Shaping a Minibinder Against a Metanogen Output Domain

The starting design is a 65-residue, three-helix minibinder that lays its second and third helices against a bacterial Metanogen output domain-containing protein. The effects on binding described here, like the structures, come from computation rather than experiment.

Target sequence: MATEEKKKENLLEMLSYTVFGLAQGMWELFGDSSFATSTTIGDMMVARAEKAAGLEVQGETPDEILTEIVRLSVDELGLMEDGKAVFTGDHITIECDHCKGCTMCNGLQSHGVQPFYCSMFCMASSALREGTGHKNRFLSRKYDEGTKTCTIEIQTMQ

Starting sequence: NEEVKELIEMADEIIKKSKNEKAKKLLRRAKSFLEAYAEIDDDDDEGDFLLAPVRAFLEFLKKNQ

Residues belong to the binder unless labelled as the target's. Helix 3 makes most of the contacts: F49 sits among target M45, L77, S119 and M123, P53 meets target V19, I41 and M45, and F57, F60 and L61 surround target M26. Helix 2 covers a nonpolar strip running from target L11 to G25. At the edge, E3 forms a salt bridge with target R48.

1. With L27->M and A52->R, predicted binding is weaker. Position 27 hardly reaches the target in either form. In helix 3, A52 fits against target M44, M45 and R48, whereas arginine keeps only M44, perhaps because it is long and shares the charge of target R48. The starting sequence remains the working design.

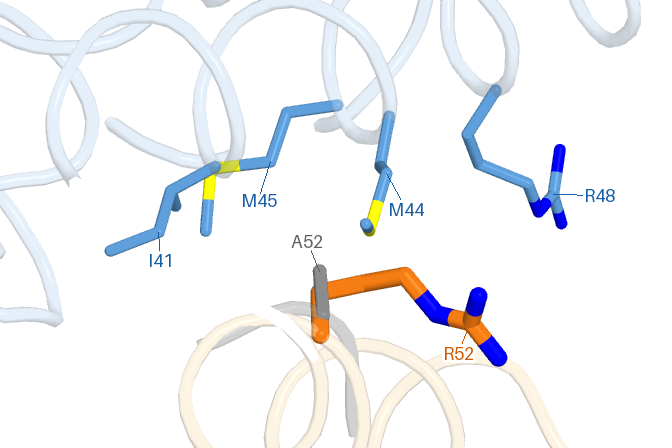
A52->R beside target M44, M45 and R48, with the old side chain gray, the new one orange and target residues blue. In every panel, a dashed line is a polar contact in that particular model; some don't hold up in repeat predictions, and the text doesn't count them.

2. The combination D42->I, L51->A and L61->M underperforms in silico. Isoleucine finds no partner from the loop, and methionine preserves the contacts of L61 with target M26 and F30. Shortening L51 gives up its packing on target L15, a plausible source of the decline.

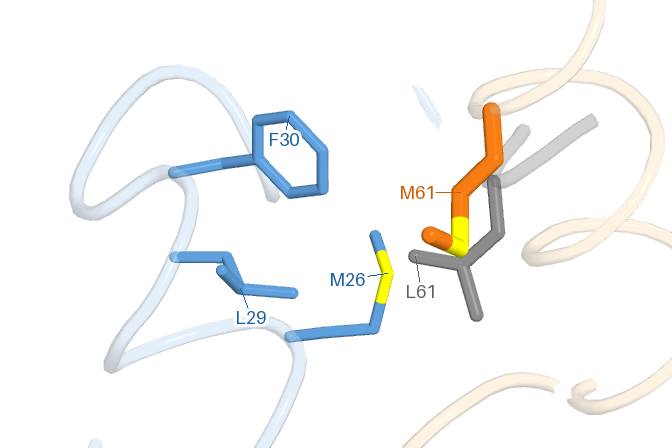
L61->M with target M26, L29 and F30.

3. L27->M, A30->F and F49->L together score far below the working design. In helix 2, phenylalanine loses the contact that A30 makes with target L22. Leucine at 49 leaves the pocket of target M45, L77, S119 and M123 and touches only R48. Either lost fit could be costly.

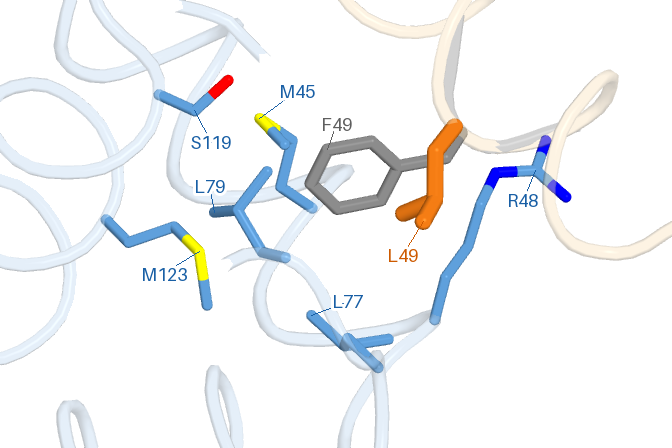
F49->L with target M45, R48, L77, S119 and M123.

4. D45->I with R55->A is predicted to bind more tightly. At the start of helix 3, isoleucine trades the aspartate's contact with target A52 for packing on target R48 and L77. Alanine at 55 still touches target M44 but no longer holds a positive charge near target R48, which now pairs with D43 instead of E3. Added nonpolar contact and reduced repulsion may both help. Both substitutions enter the working design.

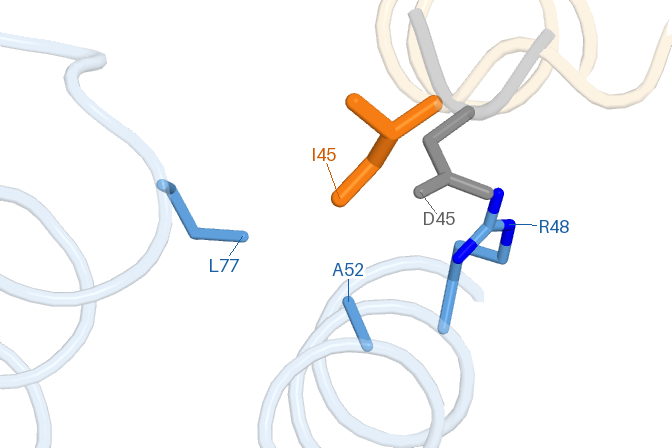
D45->I with target R48, A52 and L77.

5. L50->Y and F57->Y give a much poorer predicted binder. Tyrosine at 50 keeps target S16 and V19 but shifts from L15 to L12. Tyrosine at 57 retains most of its pocket, losing target I41. In helix 2, F33 and Y37 also shed contacts. These modest shifts do not readily explain so large a drop.

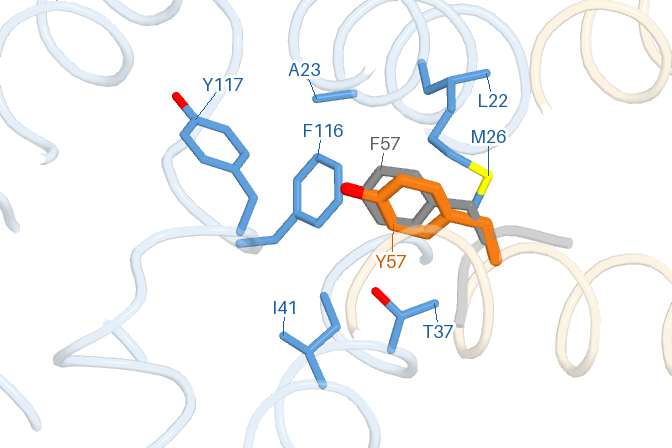
F57->Y with target L22, A23, M26, I41 and F116.

6. After L50->K and V54->T, predicted binding is far weaker. L50 rests on target L15, S16 and V19, which lysine only grazes. Threonine still meets target L22, but brings a hydroxyl where valine has a methyl group. This largely nonpolar surface probably compensates poorly for the water that polar groups must shed.

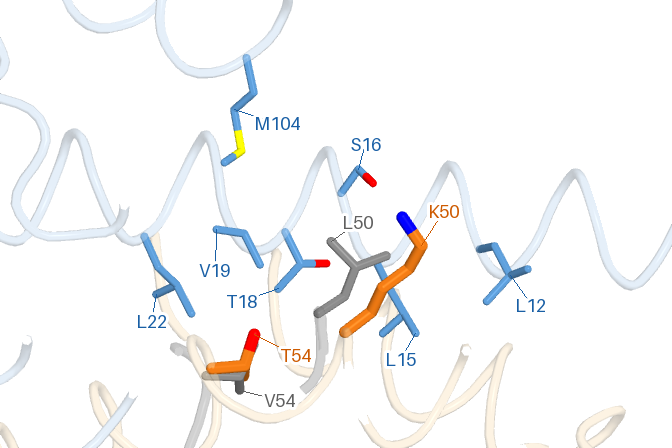
L50->K and V54->T with target L15, S16, V19 and L22.

7. The pair L50->N and A52->W underperforms by a wide margin in silico. Of the leucine's three partners, the polar asparagine keeps only target V19. Tryptophan adds target R48 to the M44 and M45 contacts at 52, though its bulk may be hard to accommodate. Lost packing at 50 is again a suspect.

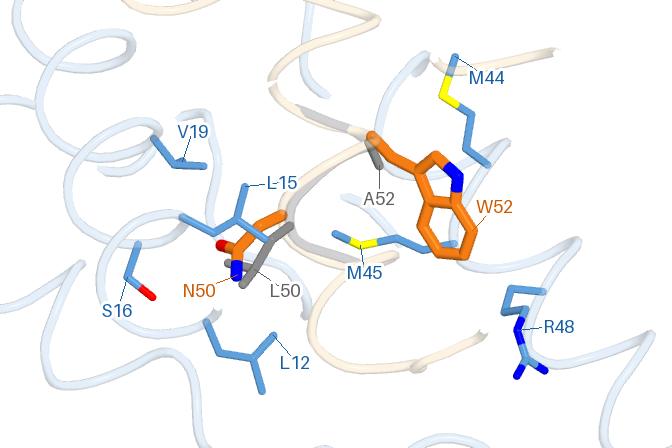
L50->N and A52->W with target L15, V19, M44, M45 and R48.

8. With A23->S, F60->Q and L61->K, the design is predicted to bind much more weakly. Position 23 stays marginal. Near the end of helix 3, glutamine keeps target T37 but loses M26, F30 and A36, and lysine all but leaves target M26 and F30. Stripping the hydrophobic cover from this patch is the likely cost.

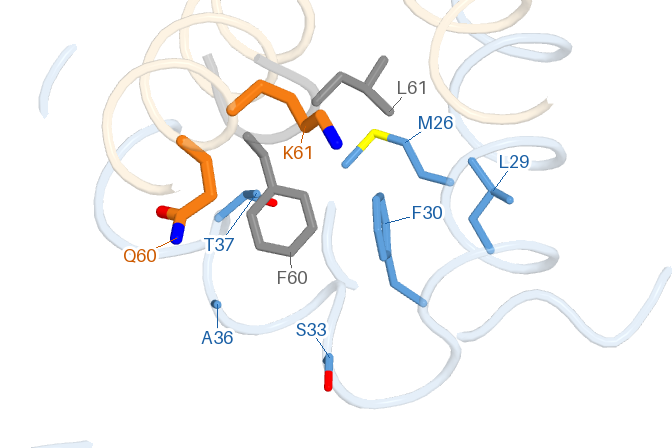
F60->Q and L61->K with target M26, F30, A36 and T37.

9. L34->F, L51->P and F60->I score far below the working design. The complex cannot be placed reliably, so the new contacts are unknown. Beforehand, L34 skims target L15, L51 packs on it, and F60 covers target M26 and F30. Proline lacks a backbone NH and may disrupt helix 3, although the other substitutions could contribute.

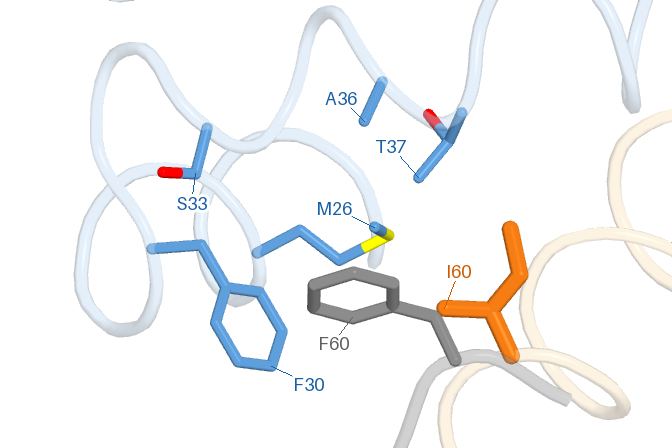
F60->I with target M26, F30, A36 and T37.

10. D43->Q with F60->W makes a poorer predicted binder. Tryptophan reaches the same four target residues as phenylalanine, so its extra size brings no new partner. Glutamine in the loop removes a salt bridge to target R48, and D48 loses its own, while E3 gains one. Altered charge pairing or the larger ring could be responsible.

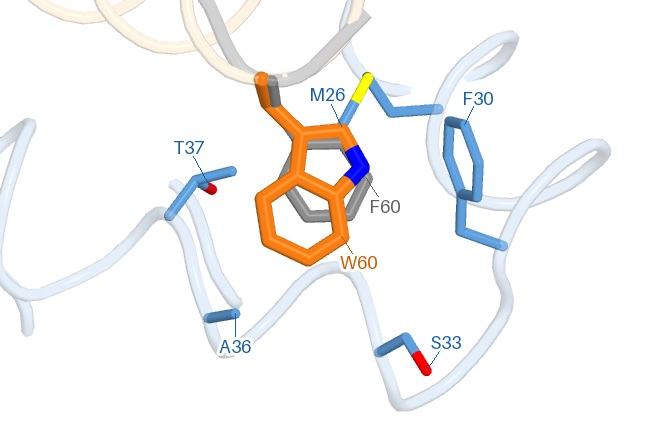
F60->W with target M26, F30, A36 and T37.

11. Y37->V and G47->A outperform the working design in silico. The contacts offer little explanation: valine gives up the tyrosine's packing on target L12 and L15, and position 47 remains peripheral. Alanine may stabilize helix 3 better than glycine, and a smaller residue at 37 may let helix 2 settle, since L26 gains target L22 and M26. Both substitutions are carried forward.

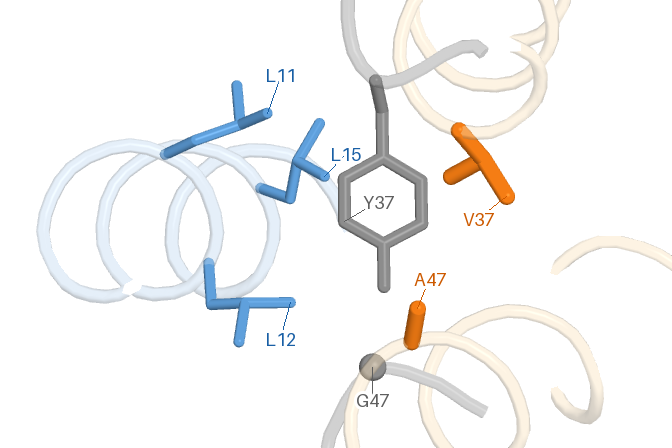
Y37->V and G47->A with target L11, L12 and L15.

12. Predicted binding is weaker with A23->I and L50->Y. Isoleucine merely brushes target L29 and F30. Tyrosine reaches target L12 and keeps L15 but loses S16 and V19, while F33 loses target L15 and V19. In this setting the ring seems to fit less well than leucine.

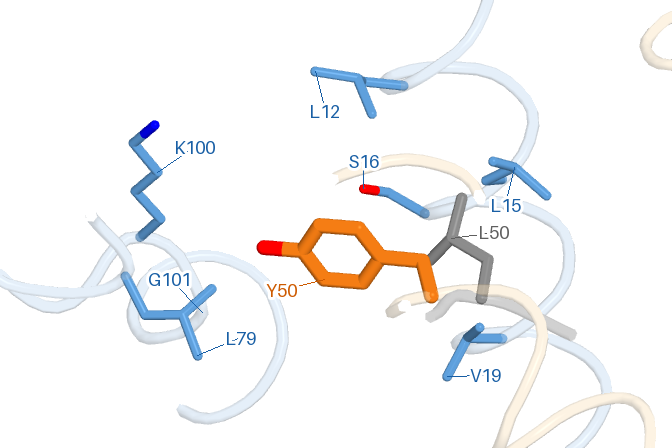
L50->Y with target L12, L15, S16 and V19.

13. D48->Q, A52->S and P53->H yield a better predicted binder. Histidine keeps the proline's contacts with target V19 and I41, adds M45 and Y117, and hydrogen-bonds to the backbone of target Y117. Replacing proline may also regularize helix 3. Serine gives up target M45 but hydrogen-bonds to target R48. Glutamine loses the salt bridge to that arginine while retaining the backbone hydrogen bond. These polar groups have partners, which may explain the gain, though their shares cannot be separated. All three join the working design.

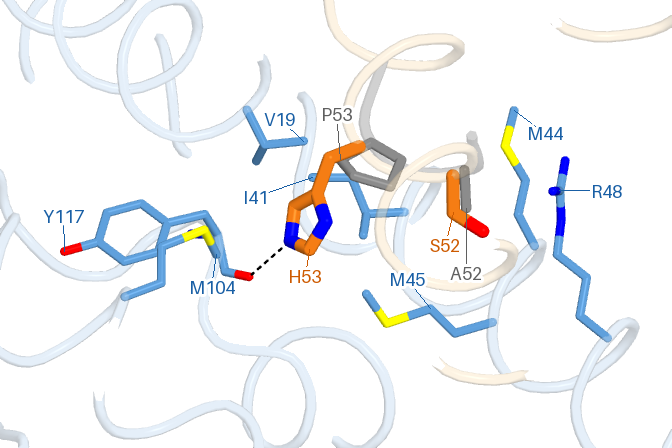
P53->H and A52->S with target V19, I41, M45, R48 and Y117.

14. K22->R and F57->Y score level with the working design, which is retained. Arginine in helix 2 packs on target L29 as lysine does, and tyrosine keeps all six of the phenylalanine's partners. H53 loses its hydrogen bond to target Y117 without an evident net penalty. The pocket at 57 apparently tolerates a hydroxyl.

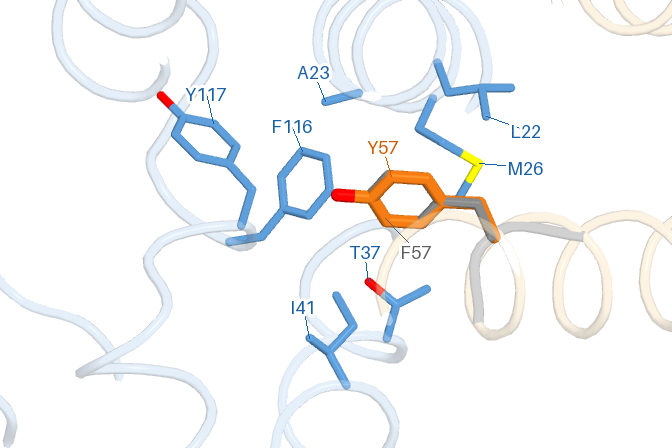
F57->Y with target L22, A23, M26, T37, I41 and F116.

15. K22->R with L50->Y leaves predicted binding essentially unchanged. Arginine again rests on target L29. This time tyrosine holds all of the leucine's partners, target L15, S16, V19 and M104, and adds L12. The contrast with rounds 5 and 12 suggests that its effect depends on the surrounding sequence or the accompanying substitution.

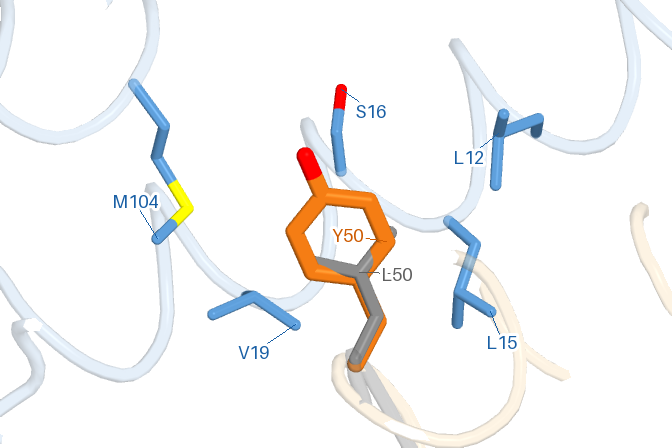
L50->Y with target L12, L15, S16, V19 and M104.

16. R29->L, I40->V and F57->Y perform about as well as the working design in silico. Where R29 has no lasting contact, leucine packs on target T18, G21 and L22. However, the shorter valine in the loop loses target L15, tyrosine loses target I41, and L34 slips off target T18. Gains and losses may cancel.

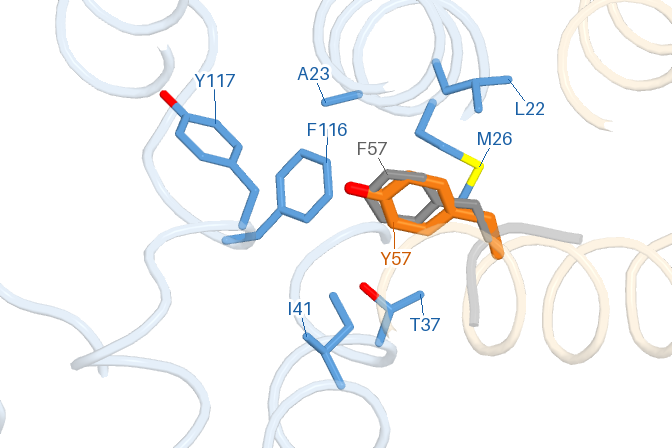
F57->Y with target L22, M26, I41 and F116.

17. With L34->A and F49->D, the design is predicted to bind far more weakly. Alanine no longer reaches target T18. Aspartate keeps target M45 and hydrogen-bonds to S119, but abandons target A49, L79 and M123. One hydrogen bond probably cannot repay the loss of a ring and the placement of a charge in a hydrophobic pocket. As in round 3, a large decline accompanies the removal of F49.

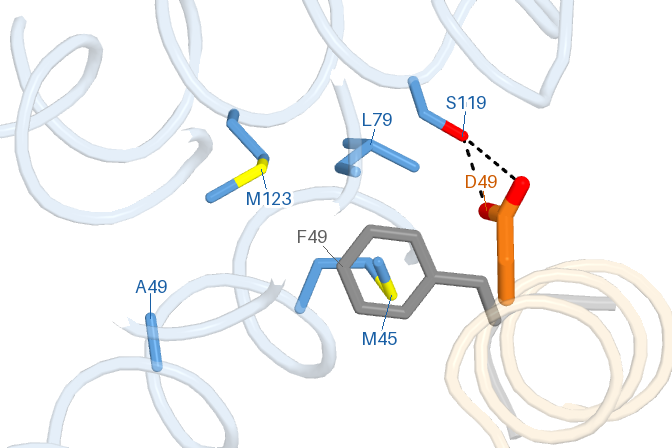
F49->D with target M45, A49, L79, S119 and M123.

18. R29->L and F57->Y make neither a better nor a poorer predicted binder. Leucine again gains target T18, G21 and L22, and tyrosine again loses target I41. This is round 16 without I40->V, so the choice between isoleucine and valine at 40 appears to matter little.

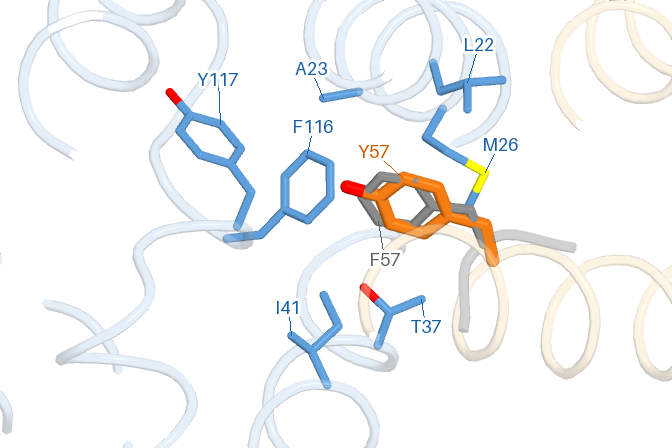
F57->Y with target L22, A23, M26 and I41.

19. K22->R and A36->I score about the same as the working design and are not adopted. Arginine keeps target L29 and adds a hydrogen bond to the backbone of target E28. In helix 2, isoleucine packs on target M14, which alanine scarcely touches. These additions may be too peripheral to count.

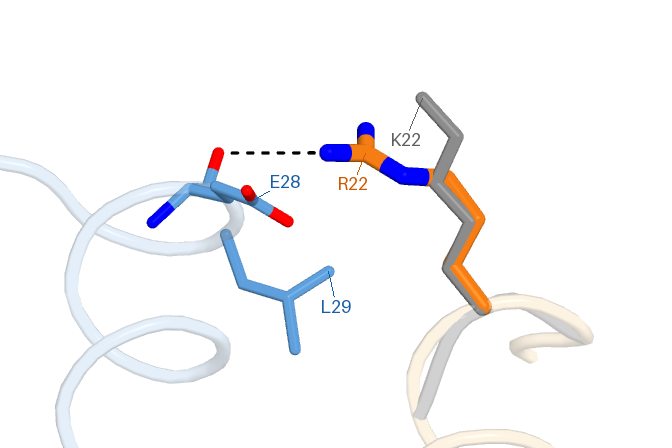
K22->R with target E28 and L29.

The best design is the one from round 13, and its predicted binding is far stronger than that of the start, with a confidently modelled interface. It carries Y37->V, D45->I, G47->A, D48->Q, A52->S, P53->H and R55->A.

Final sequence: NEEVKELIEMADEIIKKSKNEKAKKLLRRAKSFLEAVAEIDDDDIEAQFLLSHVAAFLEFLKKNQ

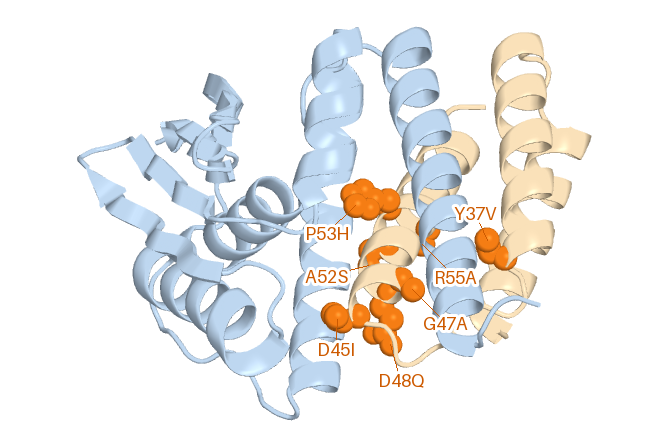
The final complex, with the target pale blue, the binder pale orange and side chains that differ from the start as orange spheres.

Since every round combines substitutions, the preferences of individual positions are inferences. The predictions favor a hydrophobic face on helix 3: phenylalanine at 49 against target M45, L79 and M123, leucines at 50 and 51 over target L15, phenylalanine or tyrosine at 57 between target L22 and I41, and F60 and L61 over target M26 and F30. Helix 2 supports this face with L26, a small A30, F33 and L34, while extra contacts at 22, 29 and 36 bring no evident advantage.

Polar groups are favored where they find partners, as H53 does at the backbone of target Y117 and Q48 and S52 do at target R48. Near that arginine, the predictions prefer nonpolar residues at 45 and 55 and a small one at 52. They argue against nearby positive charge, proline in the middle of helix 3, and charged or amide side chains in place of the hydrophobic residues at 49, 50, 60 and 61.